Researcher: The site on this bacterial MaoC-like domain-containing protein mixes acidic side chains, exposed backbone and a few greasy groups. How does a helical minibinder cover the greasy parts while satisfying the polar ones?

The target is MDLKVGQKATCSNTLTFDNVKTYAETTGDYNPLHFDENFAAKTKFEDLVVKGGLASEILNALVAMDMPGSGTVFMSQDLKFIAPMFIGDTTSAEAEVVEVHATKPVTKLKMAITRQMEETVVEGEAWCYTFTPEE

The starting binder is SQAEIDKRVMKRSLKLARRSVRKILRLKEKGGSPEELGKLYQEFMAELAKLLAKYPKFAKKYGGRIQRMVGEVAEVAQ

Co-folded model of the target and the binder:
């Protein structure tokens, strides 16, 4: 692997009803906080919230599809949910290499998701292992 | 304080943007025309302009982020 400290990857997503619906169909989580505008409007959020698990999957996709790339899995991740994500938000996910192991294909990433106006939604760190095919 | 005002205006600006995006996406799903999508974008712009006119210090301080957010909504409307 030719990763170096400071290397970054980003992706952007607009969060949709279909995204939340698909995730609920997979998990069985039909919490009205994510589906019922009237219910959500009466909470401190005042709007439909996207569940934090979806944010984690956005970061997983960034890591596997861009940097470190194909064959990468999370060994561990530590995420803090700083602010809610709402349906209709546009998010930017970022991963940055903060440590590269000397001999193993192991990388430490600093990660974040921001929404519009550069508002931080999620931040954290992860340790990754990258499997590569033998030649 | 100005910090409290900025936080409140930020929250309102974000709400305008995401609600407009939701309306645009729902209309696209129903086969809405470019003219109808453009009308929703213009409604967003009008409401945002009214909000920013009330808070010129906020508008000046966050101008670049506001422009980026507006561009993101415009992109959805296309």
């Amino acid at each position: 692997m030719d990763l170096k400290v400071g290397q970054k990857a980003t992706c952007s997503n607009t969060l949709t009803f279909d995204n939340v619906k698909t995730y609920a169909e997979t998990t069985g989580d039909y919490n009205p906080l994510h589906f019922d505008e009237n219910f959500a409007a009466k909470t401190k959020f005042e709007d439909l919230v996207v569940k934090g698990g979806l944010a984690s999957e956005i970061l997983n996709a960034l890591v596997a599809m861009d940097m470190p790339g194909s064959g990468t899995v999370f060994m561990s991740q530590d995420l803090k949910f700083i602010a809610p994500m709402f349906i209709g938000d546009t998010t930017s996910a970022e991963a940055e290499v903060v440590e590269v192991h000397a001999t193993k294909p192991v990388t430490k990433l600093k990660m974040a998701i921001t929404r519009q106006m550069e508002e931080t939604v999620v931040e954290g760190e992860a340790w990754c292992y990258t499997f590569t095919p033998e030649e | 304080s100005q910090a409290e005002i900025d936080k409140r205006v930020m929250k309102r600006s974000l709400k305008l943007a995401r609600r407009s995006v939701r309306k645009i996406l729902r209309l696209k799903e129903k086969g809405g025309s470019p003219e109808e999508l453009g009308k929703l974008y213009q409604e967003f712009m009008a409401e945002l302009a009214k909000l920013l006119a009330k808070y010129p210090k906020f508008a000046k301080k966050y101008g670049g982020r506001i422009q980026r957010m507006v561009g993101e909504v415009a992109e959805v409307a296309q």

Modeller: Every structure and binding outcome here is computed, not measured. The binder's first and third helices form the interface.

Researcher: What would Arg65→Lys/Ile66→Leu do to binding?

Modeller: Probably weaken it greatly. Both original residues rest against target Met117, and Arg65 also hydrogen-bonds to its backbone and pairs with target Glu118. The candidate has no reliable placement, so neither mutation can be singled out.

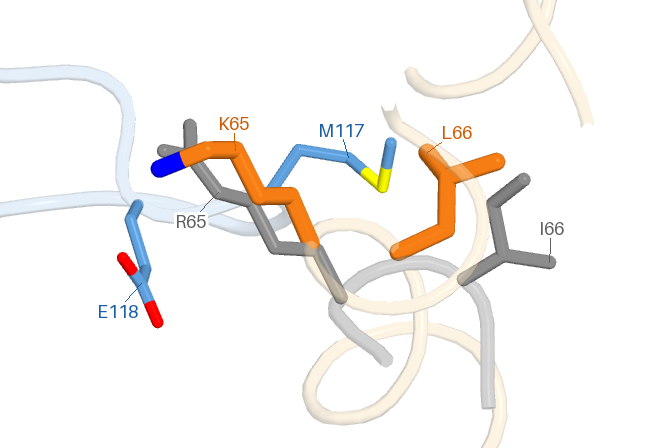
Arg65→Lys/Ile66→Leu overlaid on the earlier pose near Met117 and Glu118, with old side chains gray, new ones orange and target residues blue. Only one of the repeated predictions is pictured each time, with dashes for its possible hydrogen bonds; a bond that most other predictions lack is treated as absent in the text.

Researcher: Is Leu14→Tyr/Arg18→Asp/Arg22→Leu favourable?

Modeller: No, it is predicted to be strongly unfavourable, with no dependable pose. Leu14 lies against target Gln116 and Met117, and both arginines pair with target Asp47. Losing those pairs while adding a carboxylate near acidic residues may be costly.

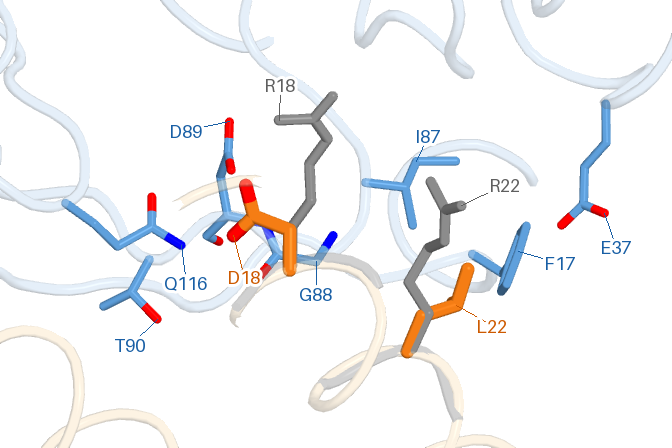
Arg18→Asp/Arg22→Leu overlaid on the earlier pose near target Phe17, Ile87, Gly88 and Asp89.

Researcher: Would Leu14→Met/Glu47→Asp be an upgrade?

Modeller: Yes, a predicted upgrade, and it becomes the working design. Met14 keeps leucine's contacts and also reaches target Arg115 and Glu119. Binder residue 47 makes no lasting contact either way, so methionine's flexible reach is the likelier explanation.

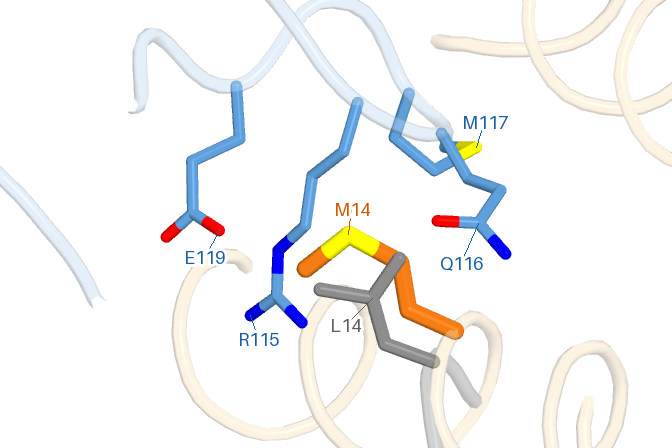
Leu14→Met beside target Arg115, Gln116, Met117 and Glu119.

Researcher: Would Arg22→Phe/Arg65→Trp loosen the hold?

Modeller: Yes, the predicted hold loosens drastically, and the binder's position becomes uncertain. Aromatic rings cannot replace the arginines' salt bridges to target Asp47 and Glu118, and their bulk may fit poorly.

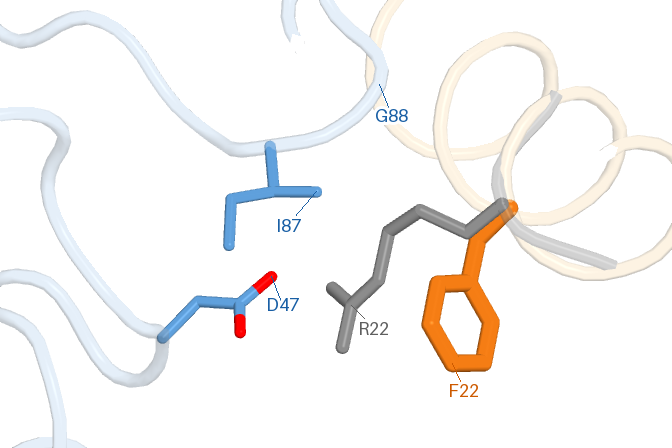
Arg22→Phe overlaid on the earlier pose near target Asp47, Ile87 and Gly88.

Researcher: Does Met10→Lys/Ala17→Ser/Arg22→Gln retain, exceed or fall short of the working design's binding?

Modeller: It exceeds it in the predictions and is carried forward. Lys10 still touches target Met117 and adds a salt bridge to Glu119. Ser17 hydrogen-bonds to target Gln116, which alanine only grazed. Gln22 gives up the Asp47 salt bridge but meets target Phe17 and bonds to the Ile87 backbone. Any of these could contribute.

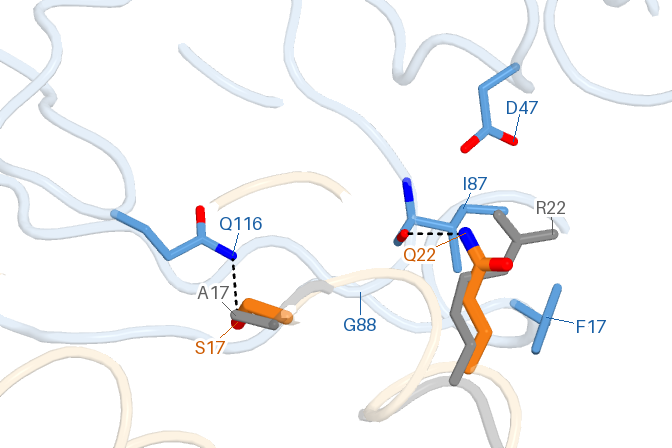
Arg22→Gln/Ala17→Ser near target Phe17, Asp47, Ile87 and Gln116.

Researcher: What do you expect from Val21→Leu/Leu25→Asn/Arg26→Trp?

Modeller: Probably much weaker binding. Leu21 still covers target Gly88, but Asn25 loses target Phe17, and Trp26 leaves both that ring and Glu37. Binder Gln22 also comes off Phe17, so uncovering the ring may be part of the cost.

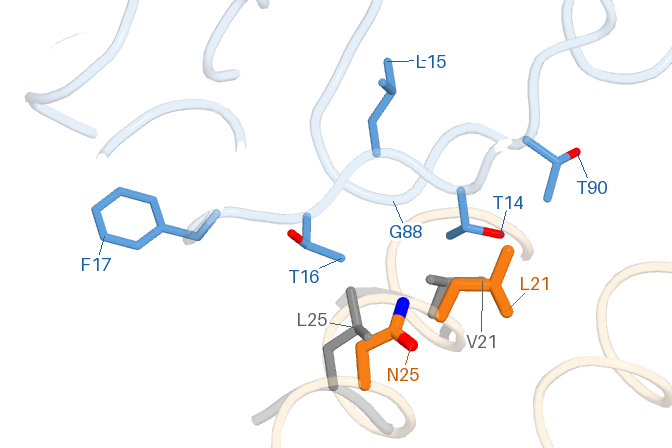
Leu25→Asn/Val21→Leu near target Thr16, Phe17 and Gly88.

Researcher: Is Arg19→Phe/Glu29→Pro/Ile66→Ala a favourable change?

Modeller: No, it is computed to be very unfavourable, without a trustworthy pose. It removes Arg19's salt bridge to target Asp47 and shortens a side chain touching target Met117. Proline removes the charge near target Asp18 but could disrupt the helix.

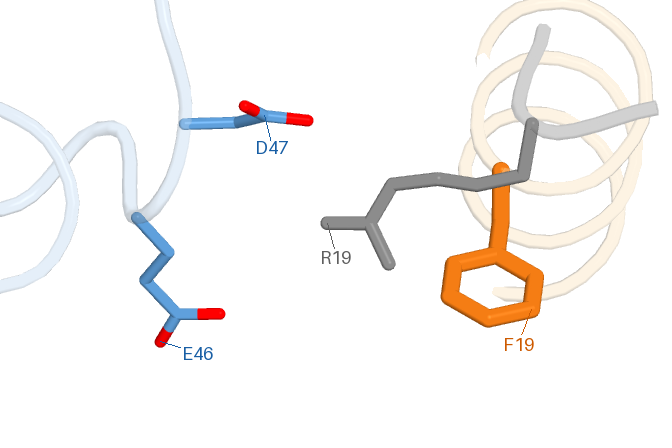
Arg19→Phe near target Glu46 and Asp47.

Researcher: Suppose we swap in Arg65→Lys/Glu72→Asp. Is that an upgrade?

Modeller: More of a wash in the predictions, so the working design stays. Lys65 loses the backbone hydrogen bond to target Met117 but keeps the packing and the Glu118 salt bridge. Asp72 still touches target Thr90. This makes Ile66→Leu the stronger suspect in the first candidate, although the surrounding sequence differs.

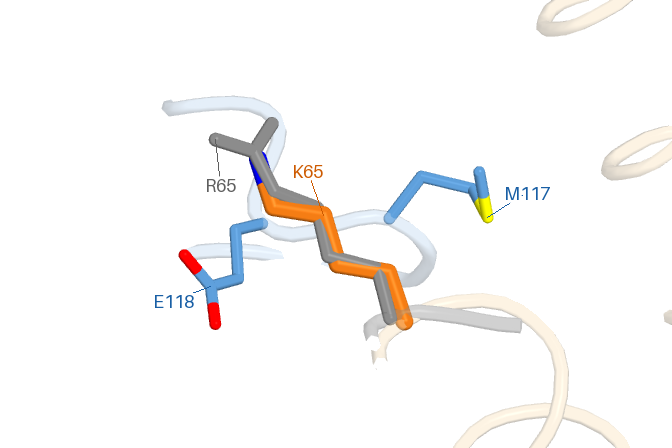
Arg65→Lys beside target Met117 and Glu118.

Researcher: Does Lys15→Ala/Val76→Ser loosen the grip?

Modeller: Yes, severely in the modelling, which finds no convincing pose. Lys15 only brushes target Glu46, and Val76 rests on target Thr14. Losing such modest contacts does not readily explain so large a drop.

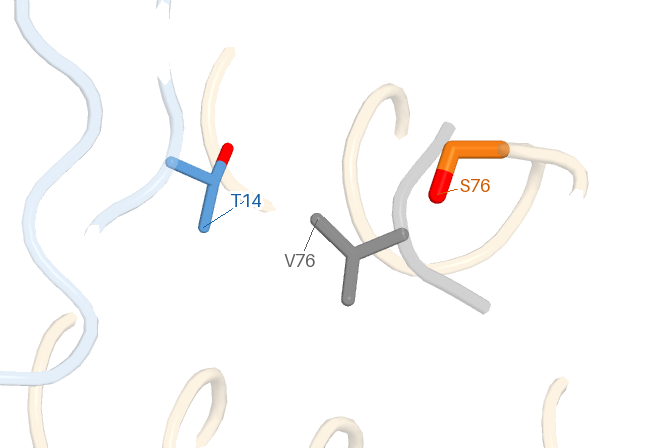
Val76→Ser overlaid on the earlier pose near target Thr14.

Researcher: How does Arg19→Asn/Gln22→Glu/Glu29→Asp compare with the working design?

Modeller: Its predicted binding falls short. Asn19 loses the salt bridge to target Asp47. Glu22 loses target Phe17 and the Ile87 backbone bond, as a carboxylate cannot donate to a carbonyl. Asp29 remains near the like charge of target Asp18.

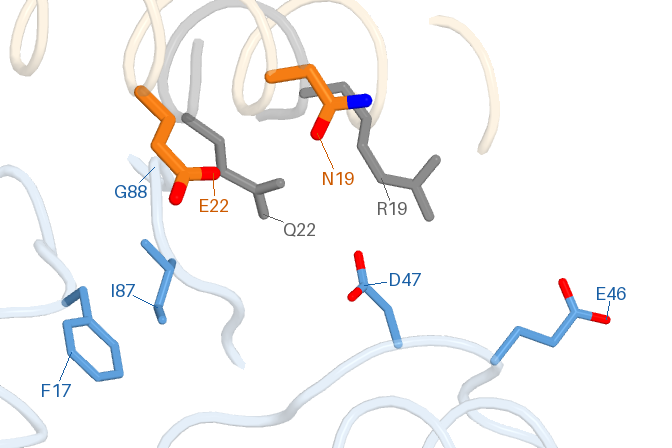
Gln22→Glu/Arg19→Asn near target Phe17, Asp47 and Ile87.

Researcher: What would Arg18→Thr/Val21→Ile/Glu72→Asp do to binding strength?

Modeller: Probably strengthen it, and this becomes the working design. Thr18 trades the salt bridge to target Asp47 for hydrogen bonds to Asp89 and Gln116. Ile21 stays on target Gly88, Asp72 gains a hydrogen bond to target Thr90, and Met14 gains a backbone bond with target Gln116. Lys10 loses target Glu119, so that salt bridge seems dispensable. Short polar groups may suit this surface, though no mutation is isolated.

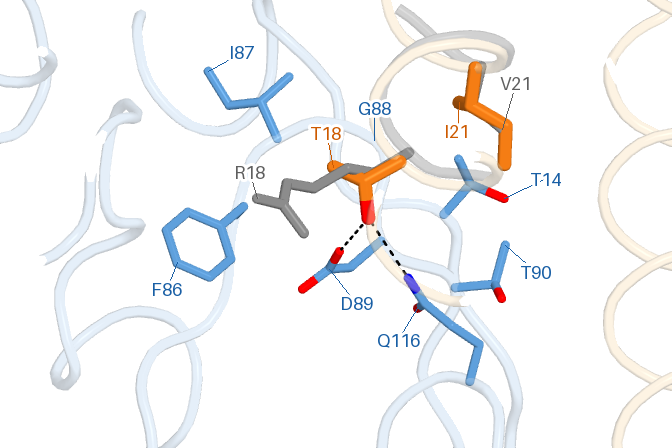
Arg18→Thr/Val21→Ile near target Gly88, Asp89 and Gln116.

Researcher: Would Lys10→Arg/Arg26→Lys/Asp72→Thr be favourable?

Modeller: No, highly unfavourable by prediction. Arg10 still touches target Met117. Lys26 keeps the salt bridge to target Glu37 but leaves Phe17, as do binder Gln22 and Leu25. Thr72 loses the hydrogen bond to target Thr90. Preserving charge is apparently not enough.

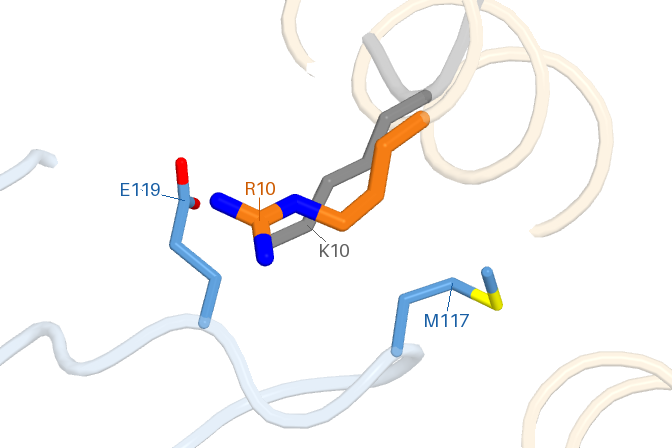
Lys10→Arg near target Met117 and Glu119.

Researcher: Is Met14→Trp/Leu25→Ile/Asp72→Gln an upgrade?

Modeller: No, a large predicted downgrade. Trp14 shifts from target Met117 and Glu119 toward Phe86 and Asp89, losing the backbone bond with Gln116. Ile25 leaves target Phe17, as do binder Gln22 and Arg26, while Gln72 still bonds to target Thr90. The new contacts seem not to repay the lost packing.

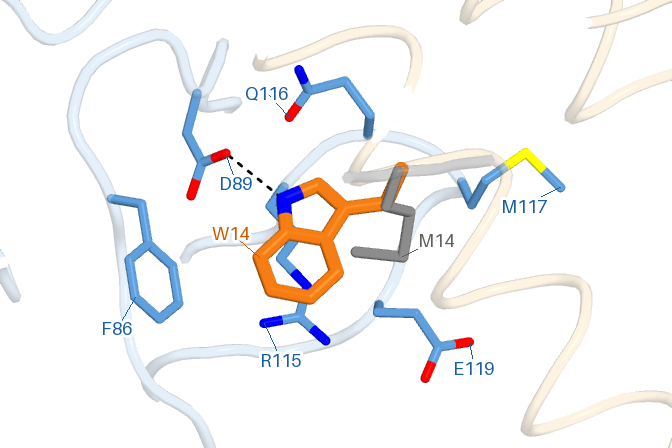
Met14→Trp among target Phe86, Asp89, Gln116 and Met117.

Researcher: Would you expect Ile21→Leu/Tyr62→Trp/Asp72→His to loosen the hold?

Modeller: Yes, I expect it to loosen greatly. Leu21 and Trp62 keep their contacts with target Gly88 and Met117, and His72 touches target Thr90 without the hydrogen bond. The contacts alone hardly account for a loss this size.

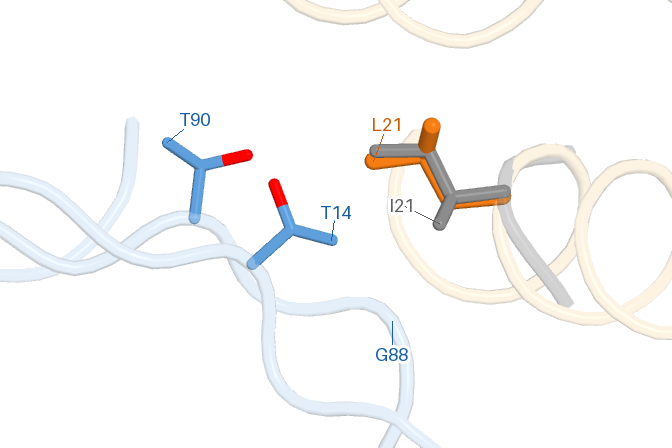
Ile21→Leu near target Thr14, Gly88 and Thr90.

Researcher: Does Thr18→Asn/Phe58→Trp match, beat or trail the working design?

Modeller: It trails far behind in predicted binding. Asn18 keeps target Gly88 and Asp89 but exchanges the Gln116 hydrogen bond for one to the Ile87 backbone. Trp58 still touches target Met117, while binder Gln22 loses target Phe17. The altered bonding or the larger ring could be responsible.

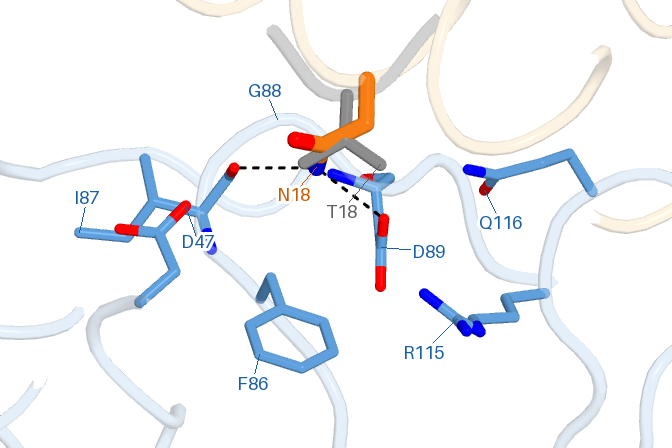
Thr18→Asn near target Ile87, Gly88, Asp89 and Gln116.

Researcher: What effect should Arg26→Phe/Glu29→Val have?

Modeller: Probably weaker binding. Val29 removes the like charge near target Asp18, but Phe26 holds neither target Phe17 nor Glu37. Binder Gln22 and Leu25 also leave Phe17, and Val76 leaves target Thr14. Any relief from repulsion appears outweighed.

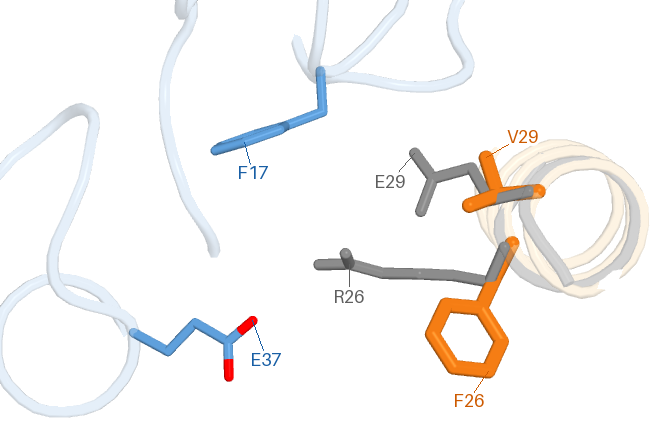
Arg26→Phe/Glu29→Val near target Phe17 and Glu37.

Researcher: Which design is best overall?

Modeller: The one combining Leu14→Met/Glu47→Asp, Met10→Lys/Ala17→Ser/Arg22→Gln and Arg18→Thr/Val21→Ile/Glu72→Asp. It is predicted to bind far better than the start, with a confidently modelled interface.

Its sequence is SQAEIDKRVKKRSMKLSTRSIQKILRLKEKGGSPEELGKLYQEFMADLAKLLAKYPKFAKKYGGRIQRMVGDVAEVAQ

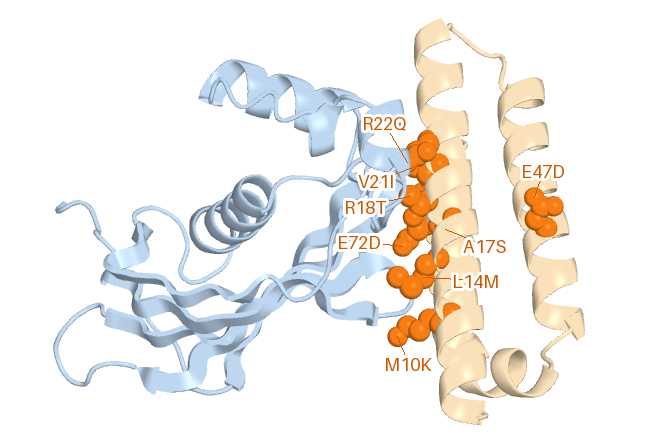
The final complex, with the target pale blue, the binder pale orange and side chains that differ from the start as orange spheres.

Researcher: What does this target want from a binder?

Modeller: The predictions favor enclosing target Met117 with binder Met14, Phe58, Tyr62, Ile66 and Met69, and covering target Phe17 with Gln22, Leu25 and Arg26. They favor a branched aliphatic residue at binder position 21 over target Gly88, and well-placed hydrogen bonds: Thr18 to target Asp89 and Gln116, Gln22 to the target Ile87 backbone, and Asp72 to target Thr90. Positive side chains at binder positions 19, 26 and 65 suit target Asp47, Glu37 and Glu118, respectively.

They argue against introducing bulky aromatics, putting acids at binder positions 18 or 22, and uncovering target Phe17. Since the mutations come in groups, these preferences remain inferences.